The starting design was a nanobody modelled against a DUF2087 domain-containing protein from Eubacteriales.

Target: MQKIKPFLNEEGKIKQIPSKQSKQLLVYEYLAEKFDDDQEYSEKSVNQLIDAWHTFGDCILLRRGLIETGFLCRLSDGSKYWKNKEKDQIQ

Starting nanobody: EVQLVESGGGLVQAGGSLGLSCSASGLTVSDYHMGWYRQAPGKQREFVARIFLGGYIVYADTVKGRFTISRDNAKNTVYLQMNSLKPEDTAVYYCSSFNEYGESYWGQGTLVTVSS

Folding the sequences together gives this model.
Amino acid sequence: MQKIKPFLNEEGKIKQIPSKQSKQLLVYEYLAEKFDDDQEYSEKSVNQLIDAWHTFGDCILLRRGLIETGFLCRLSDGSKYWKNKEKDQIQ
Amino acid sequence: EVQLVESGGGLVQAGGSLGLSCSASGLTVSDYHMGWYRQAPGKQREFVARIFLGGYIVYADTVKGRFTISRDNAKNTVYLQMNSLKPEDTAVYYCSSFNEYGESYWGQGTLVTVSS
Repeated sequence: MQKIKPFLNEEGKIKQIPSKQSKQLLVYEYLAEKFDDDQEYSEKSVNQLIDAWHTFGDCILLRRGLIETGFLCRLSDGSKYWKNKEKDQIQ
Repeated sequence: EVQLVESGGGLVQAGGSLGLSCSASGLTVSDYHMGWYRQAPGKQREFVARIFLGGYIVYADTVKGRFTISRDNAKNTVYLQMNSLKPEDTAVYYCSSFNEYGESYWGQGTLVTVSS
């Protein structure tokens, strides 16, 4: 049974961000799994992907969280995002 | 020129404690995900602990409850406090860094030997 399940709706979309940091990491790990390991994304594409997997309309918050937890990297001008392939080594 | 310099390694008896430091120059530790890895002789390097940009902290299961990572931004230094040490903790400990732009740096390592 996935530990993330209390924070998902019936469609598997994130319905809330937990208050505890350790639970917040579950949210970001779940979102990161939706990204392709070998694809580069525009900021618009990242936003669209995040919007598909949560219910509360705050893709900017979730996108910043993916950066701050090390699941995503980006160029400084925001023109390109990619999944951090070394995340397993980080954990 | 980025440098990460580990210090504090040495010989310690099992059950003892040891504090490691990683002093950074050429980067600001608060702009990086900072962490510790270790490598025992003949083994692959393994993750120990990390403090992320956002302040999130993660530990390897083998060290949870015994090790504590912390960061002092004023001294530009990251610490690893190691308590209840076991012989299995014997390794070279490396400071690691990477930022949101994918830039990464490693230290040269400091040897920790835990005797039974």

All structures and outcomes here came from computer prediction, with no laboratory measurement behind them. Residues are numbered sequentially along each chain, not by an antibody scheme, and every swap is in the nanobody.

The nanobody's H33, in CDR1, and F52, L53 and G54, in CDR2, gathered around the target's helical E68 and T69 and the adjoining G70. Y56 lay against a second target helix, at Q21, Q24 and L25. In CDR3, E100 and Y101 met the target strand carrying R74, while framework residues Y37 and F47 reached the target's C-terminal tail. This design was the first incumbent, the best so far against which a variant was compared.

## Round 1

The swaps were V58T in CDR2 and E100L and Y101R in CDR3. V58 had touched the target's Q91, and Y101 its R74, L75 and S76. E100 had formed salt bridges with the target's R64 and R74, paired with the R74 backbone and packed against I67.

The variant ranked far worse, with no reliable binding pose. Removing an acid and adding a base beside target arginines was a plausible cause.

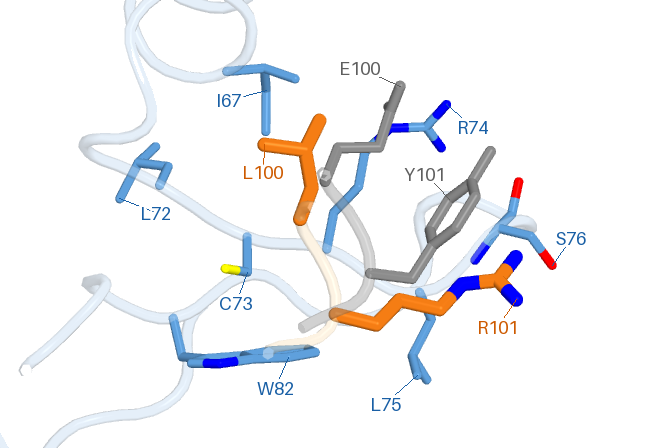
E100L and Y101R overlaid on the incumbent's pose near target I67, R74, L75 and S76, with old side chains gray, new ones orange and target residues blue. These views use one predicted model apiece and draw its polar contacts as dashes; only those that persist from model to model count as bonds in the text.

## Round 2

E100L was paired with F52H in CDR2, where the phenylalanine had contacted the target's T69, G70, K87 and I90.

The predicted effect was strongly negative, and the model could not place the nanobody with confidence. Suspicion fell on the recurring E100L, since leucine cannot form salt bridges, although F52H may have contributed.

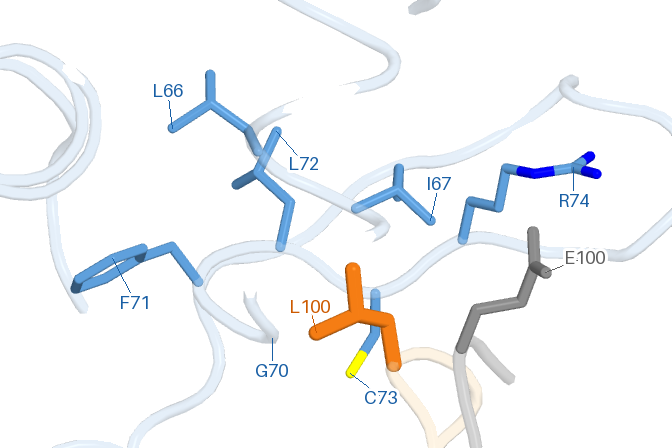
E100L overlaid on the incumbent's pose near target I67, C73 and R74.

## Round 3

Y56F, I57L and V58T altered consecutive CDR2 residues. Y56 had rested on the target's Q21, Q24, L25 and T69 and hydrogen-bonded to Q24. I57 had no stable contact, and V58 lay on target Q91.

The set was predicted to be harmless but no improvement, so the incumbent stayed. F56 kept the packing without the hydrogen bond, suggesting that the ring mattered more than the hydroxyl. L57 grazed target Q21, and T58 bonded to the Q91 backbone, while the nanobody's Y37 lost its bond to the Q89 backbone.

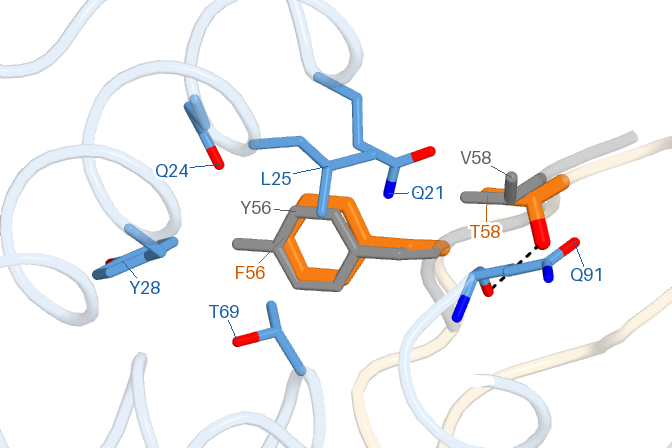
Y56F and V58T with target Q21, Q24, L25, T69 and Q91.

## Round 4

G54L in CDR2 was combined with F98I in CDR3. G54 had shared a backbone hydrogen bond with the target's E68, whereas F98 only brushed target N84.

The pair was expected to reduce affinity sharply and gave no dependable pose. Glycine permits close backbone approaches and unusual turns, which leucine may have obstructed, though the swaps were not separated.

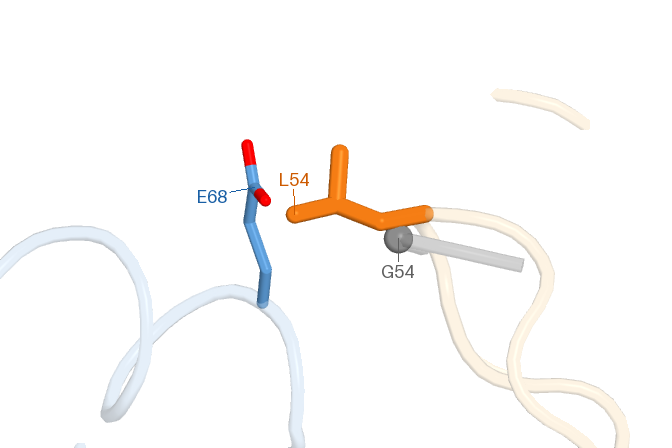
G54L overlaid on the incumbent's pose beside target E68.

## Round 5

G55N in CDR2 joined V58T and Y101R. G55 had made marginal contact with the target's Q21, V58 had met Q91, and Y101 had covered R74 to S76.

The variant ranked better and became the incumbent, carrying all three swaps forward. N55 bonded through its backbone to target Q21, T58 bonded to the Q91 backbone, and R101 lay against W82. The nanobody's G102 gained a bond to target Q89 as Y37 lost one, and H33 and F52 left target G70. The new hydrogen bonds may have supplied the gain. Two of these swaps had appeared in round 1, further implicating E100L there.

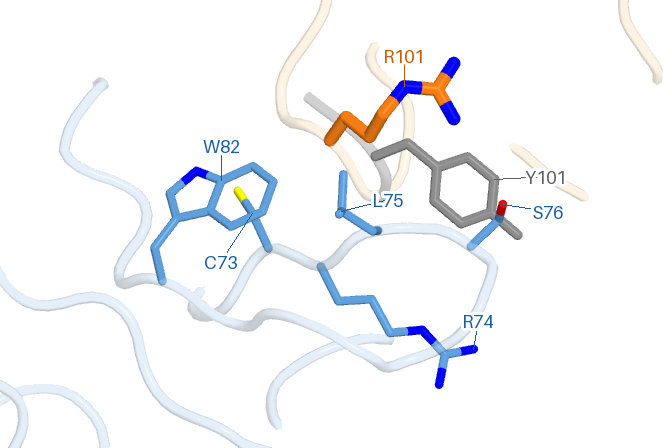
Y101R with target R74, L75, S76 and W82.

## Round 6

The swaps were L53F in CDR2 and F98V and S104F in CDR3. L53 had both packed and backbone-bonded with the target's E68. F98 now rested on target Q89, which S104 skimmed.

This combination was computed to be highly unfavorable, leaving the pose uncertain. A ring at 53 may have fitted poorly against the helix, or valine at 98 may have offered the tail too little surface.

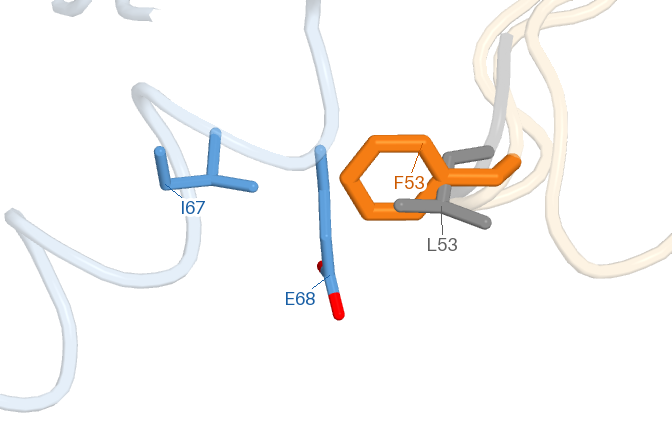
L53F overlaid on the incumbent's pose near target I67 and E68.

## Round 7

H33Y, F52H and L53Y changed CDR1 and CDR2 together. H33 and L53 had contacted the target's E68, and F52 its T69.

The variant ranked far below the incumbent and lacked a credible pose. Two larger side chains around one helix end could have crowded it, but no single swap could be blamed.

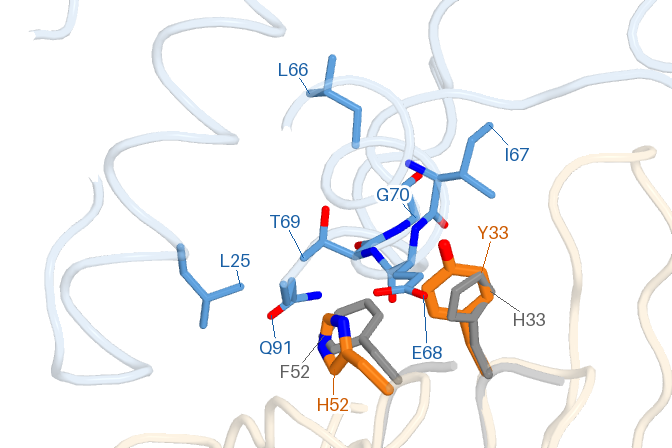
H33Y and F52H overlaid on the incumbent's pose near target E68, T69 and G70.

## Round 8

G54R, F98W and E100N were tried next. G54 had bonded to the target's E68 backbone, F98 had touched Q89, and E100 had engaged I67 and R74.

They were predicted to be very harmful, and no trustworthy complex emerged. Asparagine is polar but uncharged, so it could not replace the R74 salt bridge. Added bulk at 54 and 98 was another possible cause.

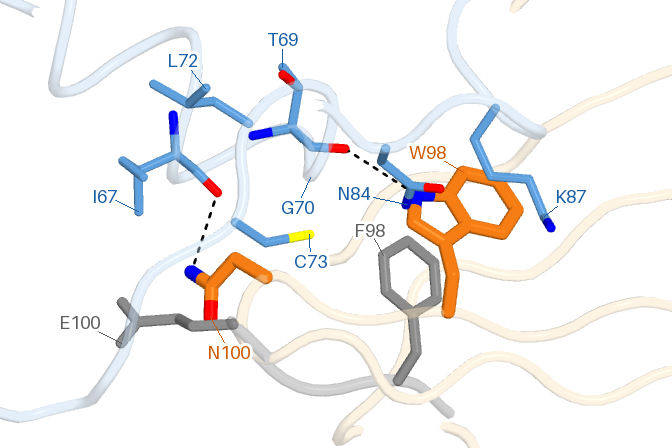
E100N and F98W with target I67, T69, G70, N84 and K87.

## Round 9

G54A and I57F both fell in CDR2. G54 had supplied its backbone bond to the target's E68, while I57 lay at the fringe of Q21 and L25.

The predicted effect was negative, and the incumbent was kept. A54 packed against target E68 without the backbone bond, and F57 remained peripheral. New contacts from H33 to target T69 and from R101 to target S76 did not compensate. Even a methyl group at 54 therefore seemed to disturb the backbone pairing, although I57F was not excluded.

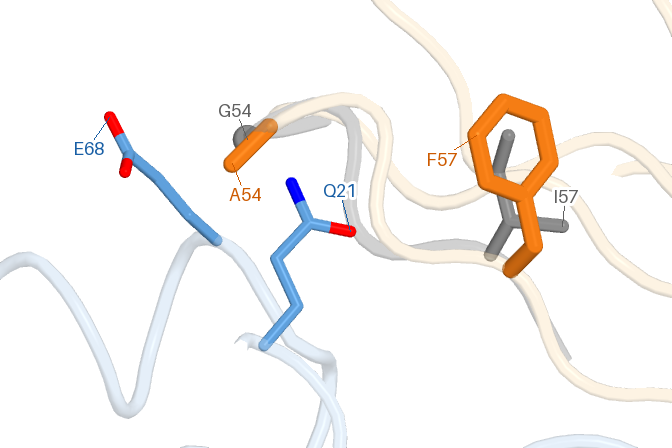
G54A and I57F with target Q21 and E68.

## Round 10

L53I and Y56S were applied in CDR2. L53 had sat on the target's E68, and Y56 had spanned Q21, Q24, L25 and T69.

A large reduction in affinity was expected, with no well-defined pose. Serine kept a hydroxyl but removed the ring, the reverse of round 3, which fitted a need for aromatic packing. Isoleucine's branching close to the backbone may also have hindered the bond at 53.

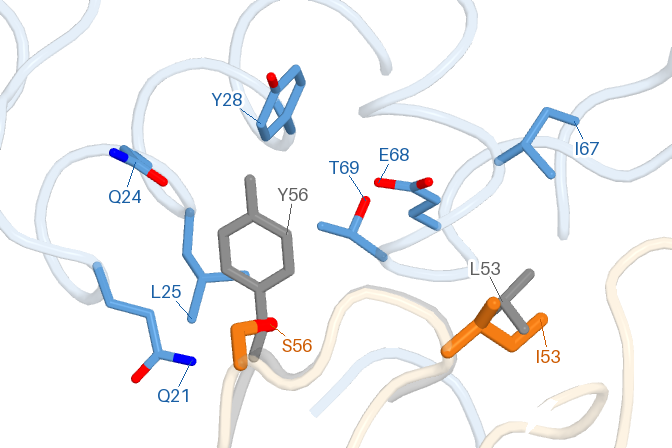
Y56S and L53I overlaid on the incumbent's pose near target Q21, Q24, L25, E68 and T69.

## Round 11

L53R and Y56R put arginine at the same two helix-facing positions. They came with G102P in CDR3, where the glycine backbone had bonded to the target's Q89.

The design ranked much worse, and its placement was unresolved. Flexible, charged arginines probably reproduced the leucine and tyrosine packing poorly, even with the acidic target E68 nearby. Proline also restricts the loop and lacks a backbone NH.

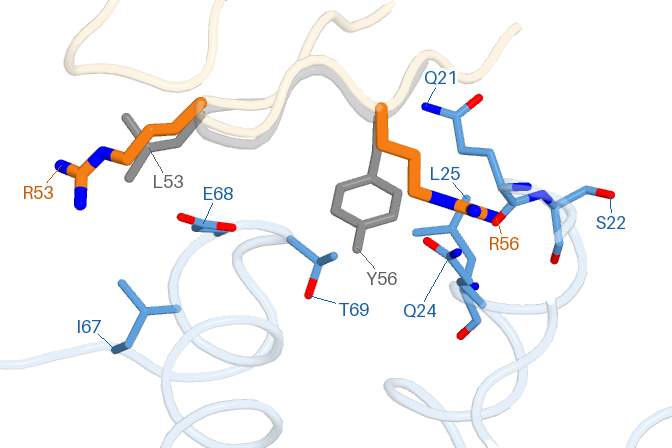
Y56R and L53R overlaid on the incumbent's pose near target Q21, Q24, L25 and E68.

## Round 12

F52L, G54A and F98M replaced residues that had contacted the target's T69, E68 and Q89, respectively.

The set was computed to be strongly unfavorable and yielded no firm pose. G54A had left a pose intact in round 9, so the changes at 52 or 98 probably added to the damage.

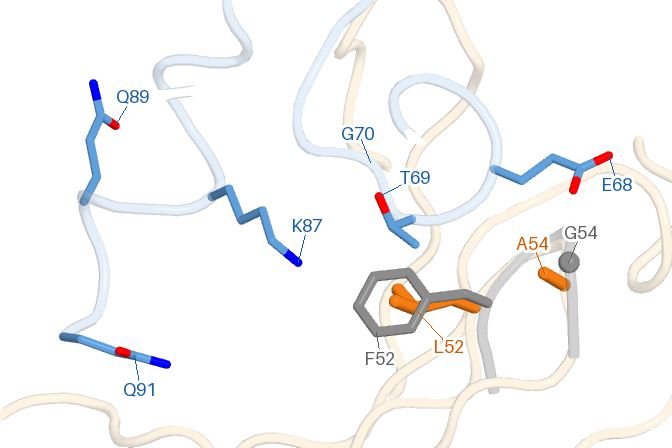
F52L and G54A with target E68, T69, G70 and Q89.

## Round 13

F52K and F98Y were combined with the reversion R101Y. F52 had packed on the target's T69, F98 on Q89 and R101 on W82.

The swaps were expected to enhance affinity, and all three entered the new incumbent. K52 still touched target T69 and added hydrogen bonds to the T69 and I90 backbones. Y98 bonded to the Q89 backbone, and Y101 returned to R74, L75 and S76. The nanobody's R50 gained a bond to target Q91, while G102 lost its bond to Q89. Lysine's long chain and terminal amine plausibly linked helix and tail in a way the shorter histidine and leucine could not.

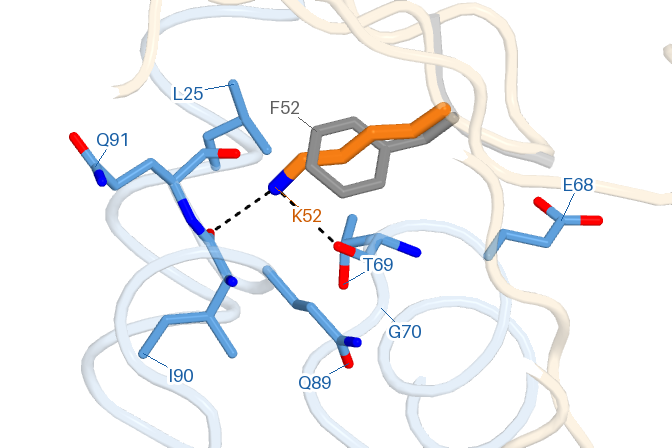
F52K with target T69, G70, I90 and Q91.

## Round 14

T58V and Y98F each restored a starting residue. The threonine had hydrogen-bonded to the backbone of the target's Q91, and the tyrosine to that of Q89.

The pair was predicted to be helpful, and this variant became the incumbent. Both bonds disappeared: V58 only brushed target L25 and Q91, while F98 stayed on Q89. In the framework, Y37 gained a bond to target Q91 and W106 met D88, although R50 and K52 lost bonds to Q89 and I90. The tail may have settled more favorably against the framework, but the contacts did not clearly explain the gain.

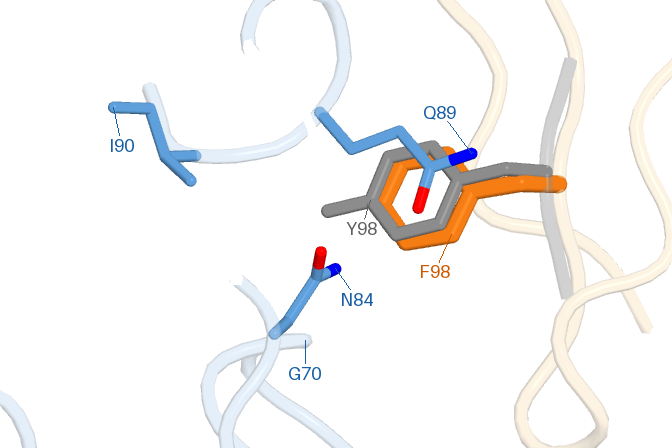
Y98F with target G70, N84, Q89 and I90.

## Round 15

The swaps were H33F, N55G and E100A. H33 had lain across the target's E68, T69 and G70, N55 had grazed Q21, and E100 had held I67 and R74.

The variant ranked far worse, without a convincing pose. As with every replacement of E100, the charge facing the target's arginine was gone, though the other two swaps may have shared responsibility.

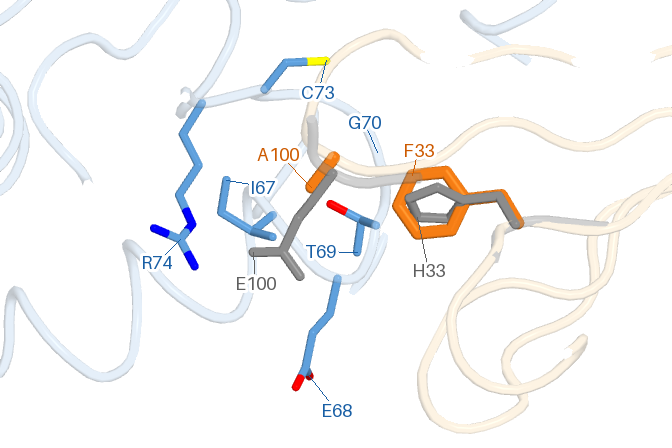
H33F and E100A overlaid on the incumbent's pose near target I67, E68, T69, G70 and R74.

## Round 16

H33Y accompanied R50Q in CDR2 and S104H in CDR3. H33 had covered the target's E68 to G70. R50 had bonded to the D88 and Q91 backbones and packed on Q89, which S104 scarcely reached.

The predicted effect was severely negative, and the pose could not be established. The shorter, neutral glutamine probably could not hold the tail as arginine had, and tyrosine may again have been too large at 33.

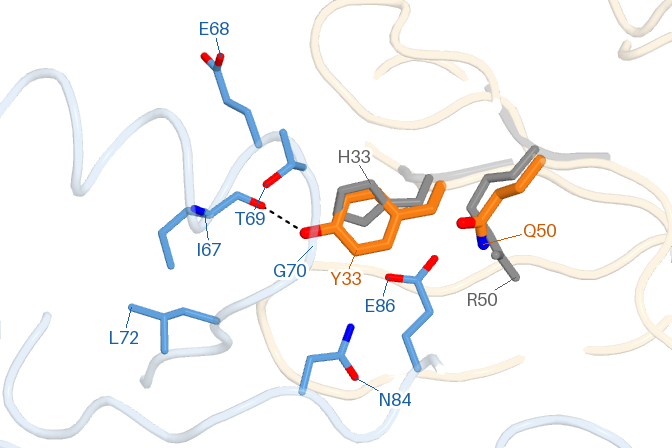
H33Y and R50Q with target E68, T69, G70 and N84.

## The best design and what the predictions favored

The round 14 design was the best overall, ranking far better than the start with a confidently predicted interface.

Final nanobody: EVQLVESGGGLVQAGGSLGLSCSASGLTVSDYHMGWYRQAPGKQREFVARIKLGNYIVYADTVKGRFTISRDNAKNTVYLQMNSLKPEDTAVYYCSSFNEYGESYWGQGTLVTVSS

After the reversions, only F52K and G55N distinguished it from the start. Neither was tested alone, and N55's slight contact with target Q21 did little to explain its role.

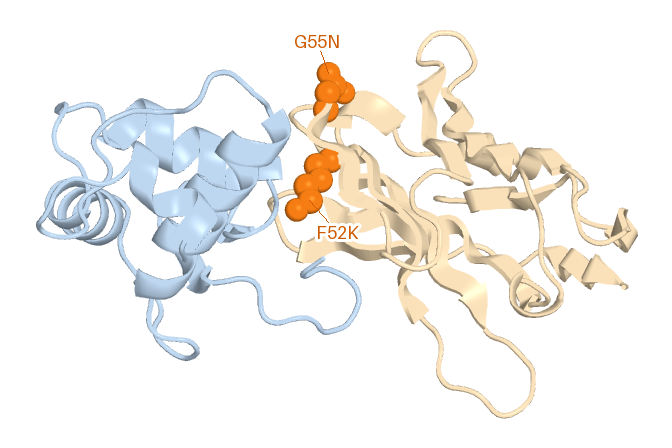
The final complex, with the target pale blue, the nanobody pale orange and side chains that differ from the start as orange spheres.

At the target's E68 to G70, the predictions favored a close fit from the nanobody's H33, L53 and G54, with backbone bonds from the latter two. They favored lysine at 52, bonding to the target's T69 and Q91 backbones, alongside asparagine at 55. An aromatic ring at 56 suited the target's Q21, Q24 and L25, and glutamate at 100 suited R74, with Y101 packed beside it. The target's tail, D88 to Q91, was held by polar contacts from Y37, R50 and a salt-bridging R45, and by packing from F47, F98 and W106.

The changes to avoid, mostly inferred from combined swaps, were removing the charge at 100 or 50, adding a side chain at 54, replacing L53, enlarging H33, losing the ring at 56, and straying from phenylalanine or tyrosine at 98. Hydroxyls at 58 and 98 formed extra hydrogen bonds, yet the predictions favored the design without them.